The target was a nucleotidyltransferase domain-containing protein from Cytophagales, with the sequence: METTYQPKALSPDQLQALSQEVKQALTELYGERLAQVVLYGSYARGDFRAESDIDYMVILNDTEVKSANEIRYMIDAVYDLSEKHTTLISVKPTSLKKYLQSDLFLYQDVRREGKVV

The starting antibody Fv had the sequence: VH: EVQLVQSGAEVKKPGASVKVSCKASGYTFIYSYIHWVRQAPGQGLEWIGGISLFEGTAKYRQKFQGRVTMTADTSTSTVYMELSSLRSEDTAVYYCARTRALGKGATPAGKLDVWGQGTLVTVSS VL: DVQVTQSPSSLSASVGDRVTITCRSSQSALNEFYFELLSWYLHKPGKAPQLLIYEASFRASGVPDRFSGSGSGTDFTLTISSLQPEDFATYYCMQVLDGLYTFGQGTKVEIK

Modelled complex:
């Protein structure tokens, strides 16, 4: 009769598999522009819930990164991975300089808690 | 292929309710939003509201608040829009349309990329 | 609520003409992530609306390159560089703000 959606958190093995596929897809898209991919947020901290999305910072070697342009460029790959792995993926493109130097709370948290993929 | 298929035309009297269905196929249903948009005769497109399928929550245009309810059945990949207290000005073609979901921090809003075929609702006395 | 106004409300044109439709919003379509949340749709009687342009200037999959969008903030333009017989339709811009979706009133493009 009625079947409610019941989200499930990813296991460590599932998270590792997703992270490798994210890294591979972004490497194919960006080549030498890709500096790092960093898992952050609740999955990096370990306090995720079943409905938590999986957060990746996409660090690019470009001097300037316009986030909307980069999200548009990668978005089909992100959608496909989200569907394949039955989870929601959040991406945040940024420059290497901002990742290393920004004083905004987001970047401080990512530098402190993030895990390089 | 991605499709949205709607239920058939309805004829209703003023004061009644109508419930239109929108069945999705060809993609992962819960990673989307379904929106409802109508067009009354001689009028433009009007957004009624939308439902997040992964959160199970809906948001409605204020003029429809209190008269519209959007629900989903994940086992059949179907969204329903129920409009109550019908008036003659509710006569319109009702469309469902999809936006794909992305996690927090990215907003795919405004990309209604797949549409249902439309359902004519006629309200007459 | 945001107000979205298209101009003109209708126009007559011939096959091969360049057509320009404008969309003006009472509030900026640029969100805090620098997305322009303005899109354009084509609608023919008896058919479902069809997405043409998203995020102000990006063509949806399968949309011919004679369609282009431009603009930012509150002022946006849809251009059809060389009108084809299948392009006679009503065109709508649509803005998203605070999770609310607002269509312009439409621009009907008719055969001259």
């Amino acid at each position: 009769m009625e079947t409610t959606y019941q989200p499930k958190a990813l296991s460590p093995d599932q998270l590792q598999a997703l992270s490798q596929e994210v890294k591979q897809a972004l490497t194919e898209l960006y080549g030498e522009r890709l500096a790092q991919v960093v898992l952050y947020g609740s999955y990096a901290r370990g306090d995720f819930r079943a409905e938590s999305d999986i957060d990746y910072m996409v660090i690019l070697n470009d001097t300037e990164v316009k986030s909307a342009n980069e999200i548009r460029y990668m978005i089909d790959a992100v959608y496909d991975l989200s569907e394949k792995h039955t989870t929601l993926i959040s991406v945040k493109p940024t420059s290497l300089k901002k990742y290393l130097q920004s004083d905004l709370f987001l970047y401080q948290d990512v530098r402190r808690e993030g895990k390089v993929v | 292929e991605v499709q949205l298929v709607q239920s058939g035309a309805e004829v209703k009297k003023p004061g009644a309710s109508v419930k239109v269905s929108c069945k999705a196929s060809g993609y992962t249903f819960i990673y989307s939003y379904i929106h409802w948009v109508r067009q009354a005769p001689g009028q433009g497109l009007e957004w009624i509201g939308g439902i997040s399928l992964f959160e199970g929550t809906a948001k409605y245009r204020q003029k429809f608040q209190g008269r519209v309810t959007m629900t989903a059945d994940t086992s059949t990949s179907t969204v329903y829009m129920e409009l109550s207290s019908l008036r003659s000005e509710d006569t319109a073609v009702y469309y469902c349309a999809r936006t794909r979901a992305l996690g927090k921090g990215a907003t795919p809003a405004g990309k209604l990329d797949v549409w249902g075929q439309g359902t004519l609702v006629t309200v007459s006395s | 609520d945001v107000q979205v106004t298209q101009s003109p409300s209708s126009l007559s044109a011939s096959v091969g003409d360049r057509v320009t439709i404008t969309c003006r919003s009472s509030q900026s379509a640029l969100n805090e992530f620098y997305f322009e949340l303005l899109s354009w749709y084509l609608h023919k009687p008896g058919k479902a609306p069809q997405l043409l342009i998203y995020e102000a200037s990006f063509r949806a999959s399968g949309v011919p390159d004679r369609f282009s969008g431009s603009g930012s903030g509150t002022d946006f333009t849809l251009t059809i560089s060389s009108l084809q017989p299948e392009d006679f339709a009503t065109y709508y811009c649509m803005q998203v703000l605070d999770g609310l979706y607002t269509f312009g009133q439409g621009t009907k493009v008719e055969i001259k």

All structures and binding outcomes described here were predicted from models of the target–binder complex, and none was measured.

The first step made the substitution L:F58R in CDR-L2 (H: and L: mark the binder's heavy and light chains, each numbered sequentially, and target residues carry no prefix). L:Phe58 had rested against Arg72 of the target. The variant ranked worse, so the starting design remained the parent sequence. The new arginine could not be placed reliably, but exchanging an aromatic ring for a positive charge beside Arg72 plausibly replaced a useful contact with repulsion.

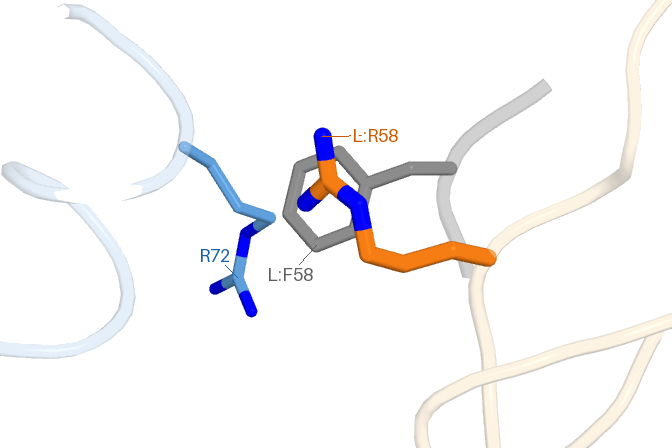
L:F58R is shown beside target Arg72, with the old side chain in gray, the new one in orange and the target in blue. Each close-up shows one of several predicted models, with close polar atoms joined by dashes; the discussion ignores those that don't recur across predictions.

The next step introduced H:Y31L in CDR-H1, where the tyrosine had lain against Thr86, Thr87 and Leu88 and hydrogen-bonded to the backbone of both threonines. Predicted binding was greatly improved, and the variant became the parent sequence. H:Leu31 contacted the helical residues Tyr79, Ser82 and Glu83, and its backbone hydrogen-bonded to Tyr79. Elsewhere, the H:Thr28 backbone gained a hydrogen bond to Glu83 and H:Lys19 formed a salt bridge with Glu2, while H:Arg100 lost its bridge to Glu83. The smaller side chain probably allowed the loop to settle against the helix.

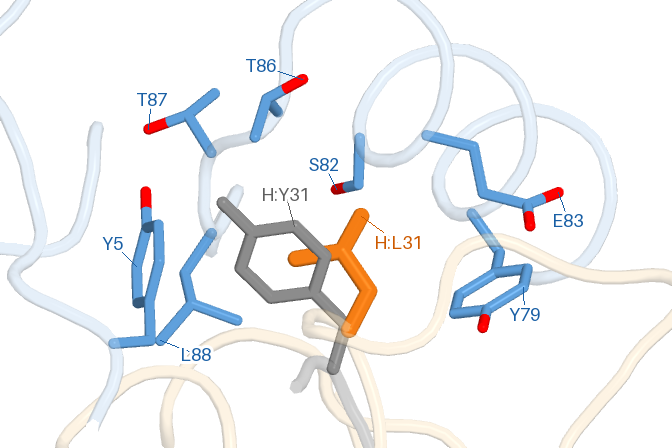
H:Y31L is shown with target Tyr79, Ser82, Glu83, Thr86, Thr87 and Leu88.

In CDR-H3, H:G103T replaced a glycine whose backbone had hydrogen-bonded to that of Ile89, in a target strand. The calculation disfavored the change. The threonine touched Ser90, but the backbone pairing disappeared, as did contacts of H:Phe54 with Tyr5 and Pro7. A β-branched side chain may have hindered the close approach to the strand that glycine allowed.

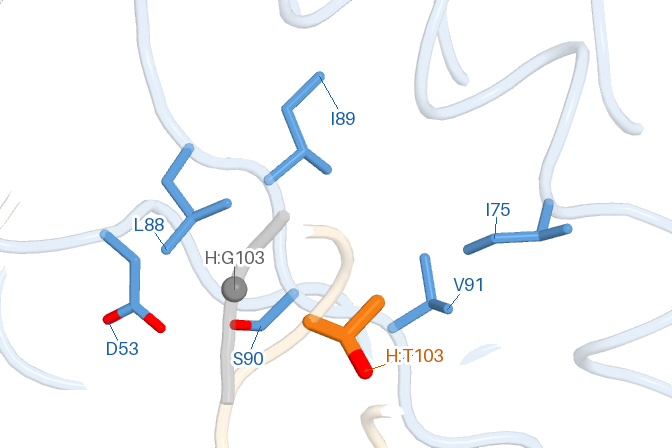
H:G103T is shown near target Leu88, Ile89, Ser90 and Val91.

The pair H:L31H + H:F54L altered both the leucine on the helix and a CDR-H2 phenylalanine that had contacted Tyr5, Pro7 and Leu88. This variant was far inferior by the score. H:His31 kept much of the leucine's footprint and hydrogen-bonded to Glu83 and the Thr87 backbone, whereas H:Leu54 reached only Tyr5. Lost aromatic packing was a plausible cause, although the effects of the two substitutions could not be separated.

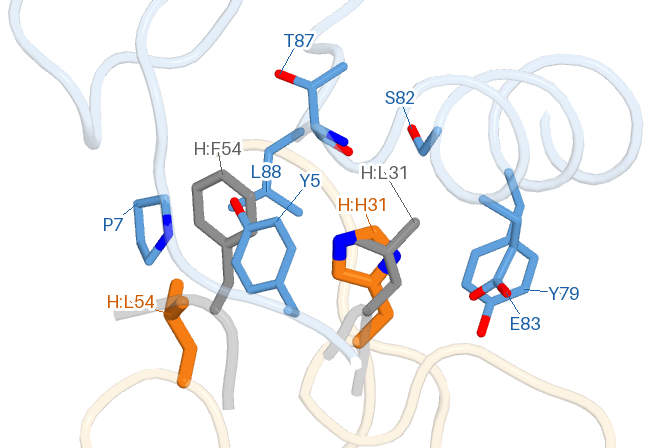
H:L31H + H:F54L is shown with target Tyr5, Pro7, Tyr79, Glu83, Thr87 and Leu88.

With H:R100N, the next step replaced a CDR-H3 arginine that had formed a salt bridge with Asp76 and leaned on Tyr79. Predicted binding was reduced. Asparagine still touched Tyr79, but the bridge was gone, along with the backbone hydrogen bonds from H:Thr28 and H:Leu31 to the helix and the contact of H:Leu102 with Val78. A short polar amide may have supported the surrounding packing less well than the long aliphatic stem of arginine.

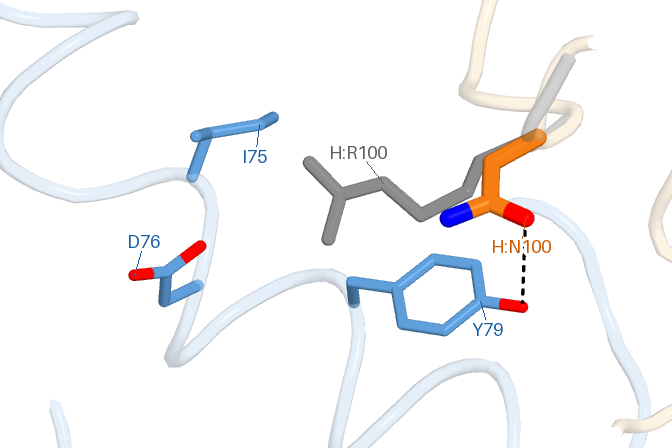
H:R100N is shown beside target Ile75, Asp76 and Tyr79.

H:Y33I + H:K104S changed a tyrosine with no persistent target contact and a lysine whose backbone had hydrogen-bonded to Asp53 and Ser90. The variant ranked about level with the parent sequence, which was retained. H:Ile33 likewise found no lasting partner, and H:Ser104 preserved the hydrogen bonds. The lysine was presumably replaceable because these bonds came from its main chain.

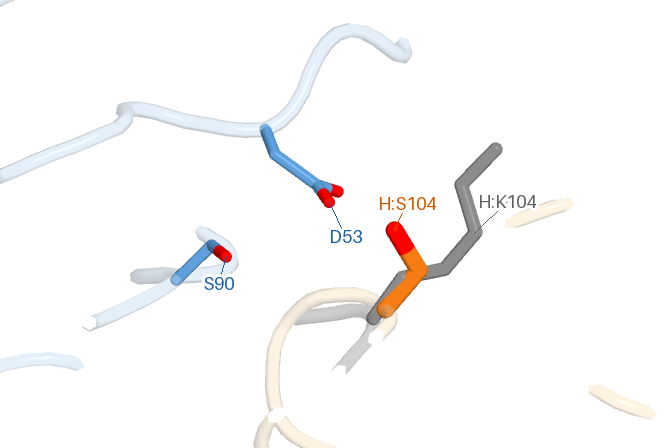
H:K104S is shown with target Asp53 and Ser90.

In CDR-H2, H:L53D replaced a leucine that had only grazed Tyr5. The result was inferior by the score. Aspartate made no stable contact, and the links from H:Lys19 to Glu2 and from H:Ala72 to Thr3 were lost. The charge might have unsettled the target's N-terminal segment, but the local contacts offered no clear explanation.

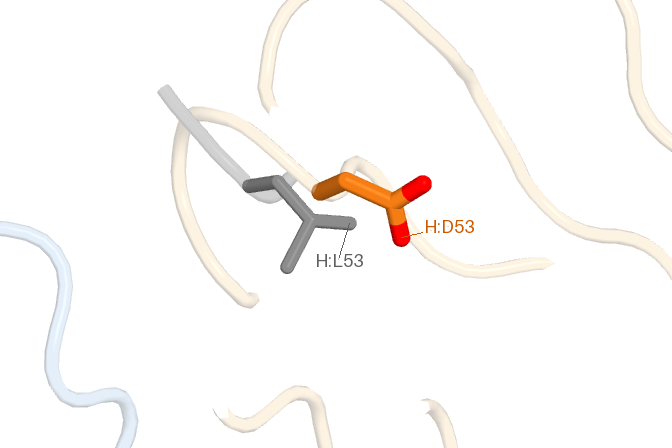
H:L53D is shown with no target residue close enough to be drawn.

The following step combined H:E55R + H:A106I. The CDR-H2 glutamate had lacked a consistent partner, and the CDR-H3 alanine had touched Ser90. The calculation favored the pair, and both substitutions entered the parent sequence. H:Ile106 reached Ile71 and Val91 as well as Ser90, H:Pro108 came against Ile75, and H:Arg55 brushed Glu51. Isoleucine may have filled a nonpolar space between helix and strand, and the charge reversal may have suited the acidic loop bearing Glu51 and Asp53, but neither was tested alone.

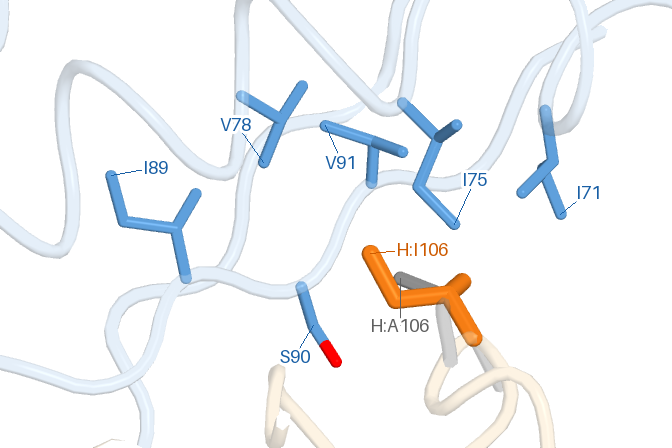
H:A106I is shown among target Ile71, Ile75, Ser90 and Val91.

H:Y27T + H:L102D replaced a tyrosine in marginal contact with Tyr79 and Glu83 and a leucine seated on Ile75, Val78 and Tyr79. The combination ranked worse. H:Thr27 only skimmed Tyr79, H:Asp102 retained Ile75 alone, and H:Pro108 lost its contact with Ile75. A carboxylate on this hydrophobic face of the helix was a likely liability, though the threonine could also have contributed.

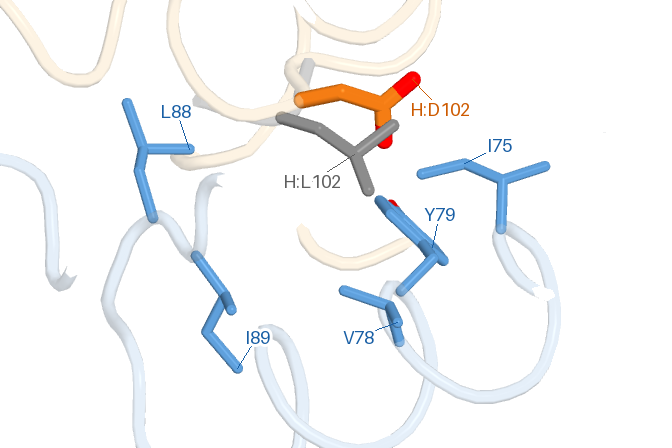
H:L102D is shown against target Ile75, Val78 and Tyr79.

The same leucine on Ile75, Val78 and Tyr79 was then changed singly, by H:L102F. Predicted binding was essentially unchanged, and leucine was kept. The ring contacted Ile75 and Tyr79 but not Val78, while H:Ile106 gained a contact with Ile75. The site appeared to accept a larger hydrophobic residue without benefiting from it.

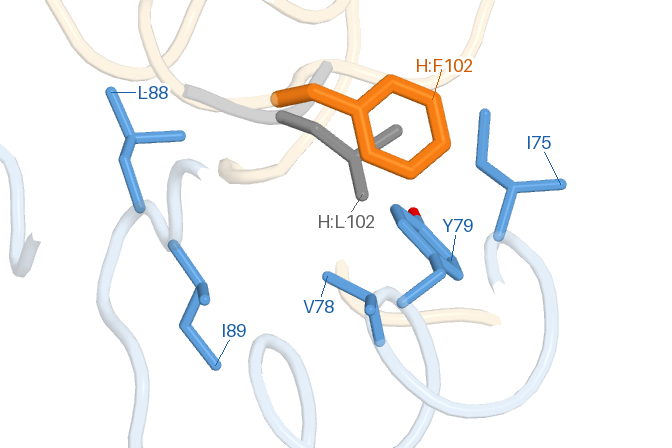
H:L102F is shown against target Ile75, Val78 and Tyr79.

H:R100V returned to the arginine that paired with Asp76 and lay along Tyr79. The calculation had no clear preference, so the parent sequence stood. Valine maintained the Tyr79 contact, although the salt bridge and the H:Leu31 backbone hydrogen bond were lost. The bridge thus seemed dispensable, and nonpolar packing may explain why valine fared better than asparagine, which had, however, been tested in an earlier parent sequence.

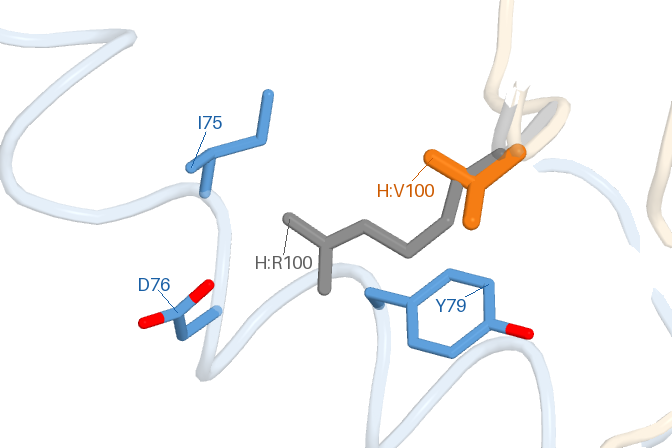
H:R100V is shown beside target Ile75, Asp76 and Tyr79.

Further along CDR-H3, H:P108Y replaced the proline that touched Ile75. The variant ranked about the same and was not carried forward. Tyrosine contacted Ile75 and Tyr79 and hydrogen-bonded to Asp76 and the Ile75 backbone. These additional contacts did not account for the neutral result; the cost of burying polar groups or losing the rigidity of proline may have offset them.

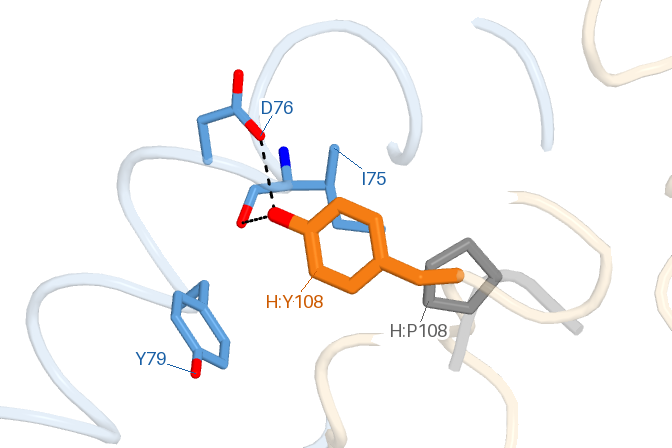
H:P108Y is shown with target Ile75, Asp76 and Tyr79.

The step H:R100Y + H:L102F exchanged the arginine at Asp76 and Tyr79 together with the leucine at Ile75, Val78 and Tyr79. Predicted binding was sharply reduced. Both rings met Tyr79, and H:Phe102 also touched Ile75, but H:Thr28 lost its packing and backbone hydrogen bond with Glu83, and H:Leu31 its bond to Tyr79. Since H:L102F alone had been neutral, the penalty probably arose from the tyrosine or from crowding between the two rings.

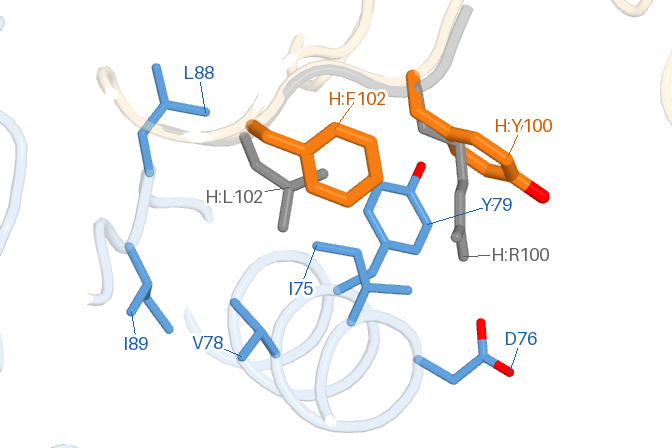
H:R100Y + H:L102F is shown with target Ile75, Asp76, Val78 and Tyr79.

H:R100F + L:F35R changed the same arginine along with a CDR-L1 phenylalanine that had rested on Ala68 and Ile71. The variant was neither clearly superior nor inferior by the score, and was not adopted. H:Phe100 lay against Ile75 and Tyr79, and L:Arg35 kept its predecessor's partners, presumably through its aliphatic stem. Backbone hydrogen bonds from CDR-H1 to the helix were lost, while H:Lys19 and H:Thr71 engaged Glu2. An aromatic residue at H:100 was therefore tolerable in this setting, though opposing effects could have cancelled.

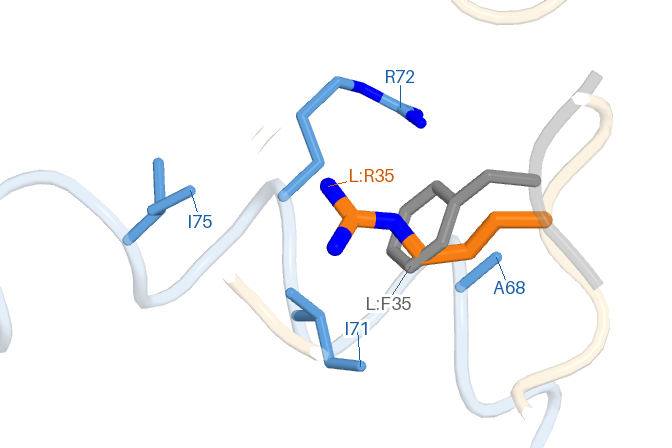
L:F35R is shown near target Ala68, Ile71, Arg72 and Ile75.

Next came H:L102G, at the leucine spanning Ile75, Val78 and Tyr79. It was strongly disfavored by the calculation. Glycine made only glancing contact with Tyr79, Leu88 and Ile89, and the hydrogen bonds from H:Thr28 and H:Leu31 to the helix disappeared. Taken with the aspartate and phenylalanine variants, this suggested that the position needed hydrophobic bulk.

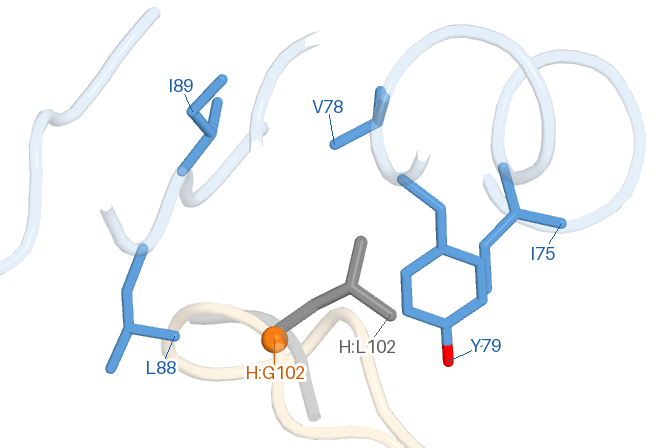
H:L102G is shown with target Ile75, Val78, Tyr79, Leu88 and Ile89.

At the adjacent position, H:A101Q replaced an alanine that had scarcely reached Tyr79 and Leu88. The variant ranked better and became the parent sequence. Glutamine lay against Leu88, and H:Phe54 gained a contact with Thr87. No hydrogen bond from the amide to the target appeared, so the benefit probably came from the reach of the longer side chain.

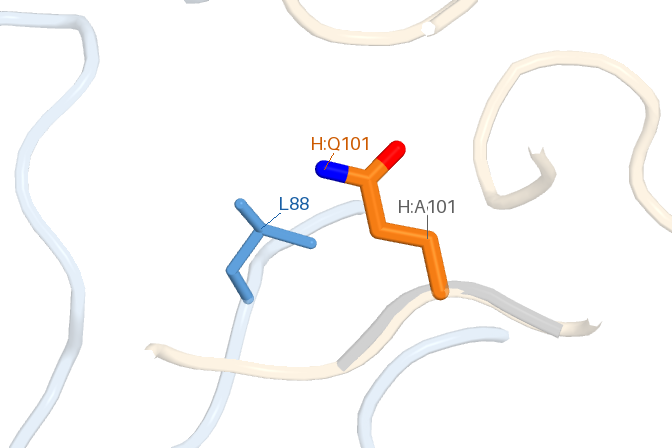
H:A101Q is shown beside target Leu88.

H:F54H + H:R100A altered the phenylalanine that now contacted Tyr5, Pro7, Glu51, Thr87 and Leu88, together with the arginine at Asp76 and Tyr79. This pair ranked far worse. H:His54 held only Tyr5 and Leu88, H:Ala100 touched Tyr79 with no bridge to Asp76, and H:Leu31 parted from Tyr79. Reduced packing at either site, or at both, could have been responsible.

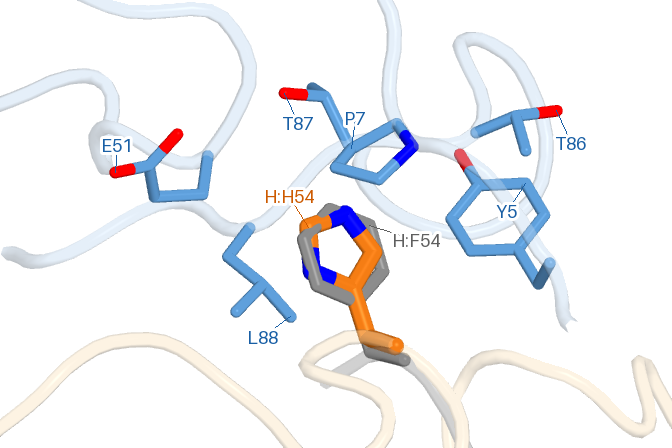
H:F54H is shown among target Tyr5, Pro7, Glu51, Thr87 and Leu88.

The best design overall carried H:Y31L + H:E55R + H:A101Q + H:A106I and ranked far better than the start. Its interface was modeled with confidence, and in it H:Arg55 formed a salt bridge with Asp53 and a hydrogen bond to the Glu51 backbone. Its sequence was: VH: EVQLVQSGAEVKKPGASVKVSCKASGYTFILSYIHWVRQAPGQGLEWIGGISLFRGTAKYRQKFQGRVTMTADTSTSTVYMELSSLRSEDTAVYYCARTRQLGKGITPAGKLDVWGQGTLVTVSS VL: DVQVTQSPSSLSASVGDRVTITCRSSQSALNEFYFELLSWYLHKPGKAPQLLIYEASFRASGVPDRFSGSGSGTDFTLTISSLQPEDFATYYCMQVLDGLYTFGQGTKVEIK

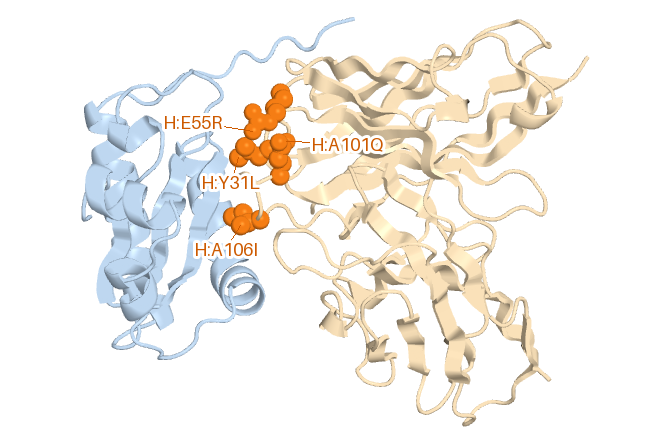
The whole final complex is shown with the target in pale blue, the binder in pale orange and the side chains that differ from the start as orange spheres.

Taken together, the predictions favored a binder that covered the target helix from Ala68 to Glu83 with largely nonpolar side chains while pairing its backbone with the neighboring strand. On the helix, this meant leucine rather than tyrosine at H:31, leucine or phenylalanine at H:102, and phenylalanine at L:58 against Arg72, which also formed a salt bridge with L:Glu55. At H:100, arginine and valine served about equally well against Tyr79. Along the strand, the calculation favored glycine at H:103 and a glutamine reaching Leu88 from H:101, whereas H:104 appeared to act through its backbone. The best design also kept the broad aromatic contact of H:Phe54 and combined a larger hydrophobic residue at H:106 with a positive charge at H:55, although these positions were varied only in pairs.

The predictions argued against arginine at L:58, aspartate at H:53, asparagine at H:100, threonine at H:103 and loss of hydrophobic bulk at H:102. They also disfavored tyrosine at H:100 beside phenylalanine at H:102, and both combinations that shrank H:Phe54. Additional hydrogen bonds did not by themselves ensure better predicted binding.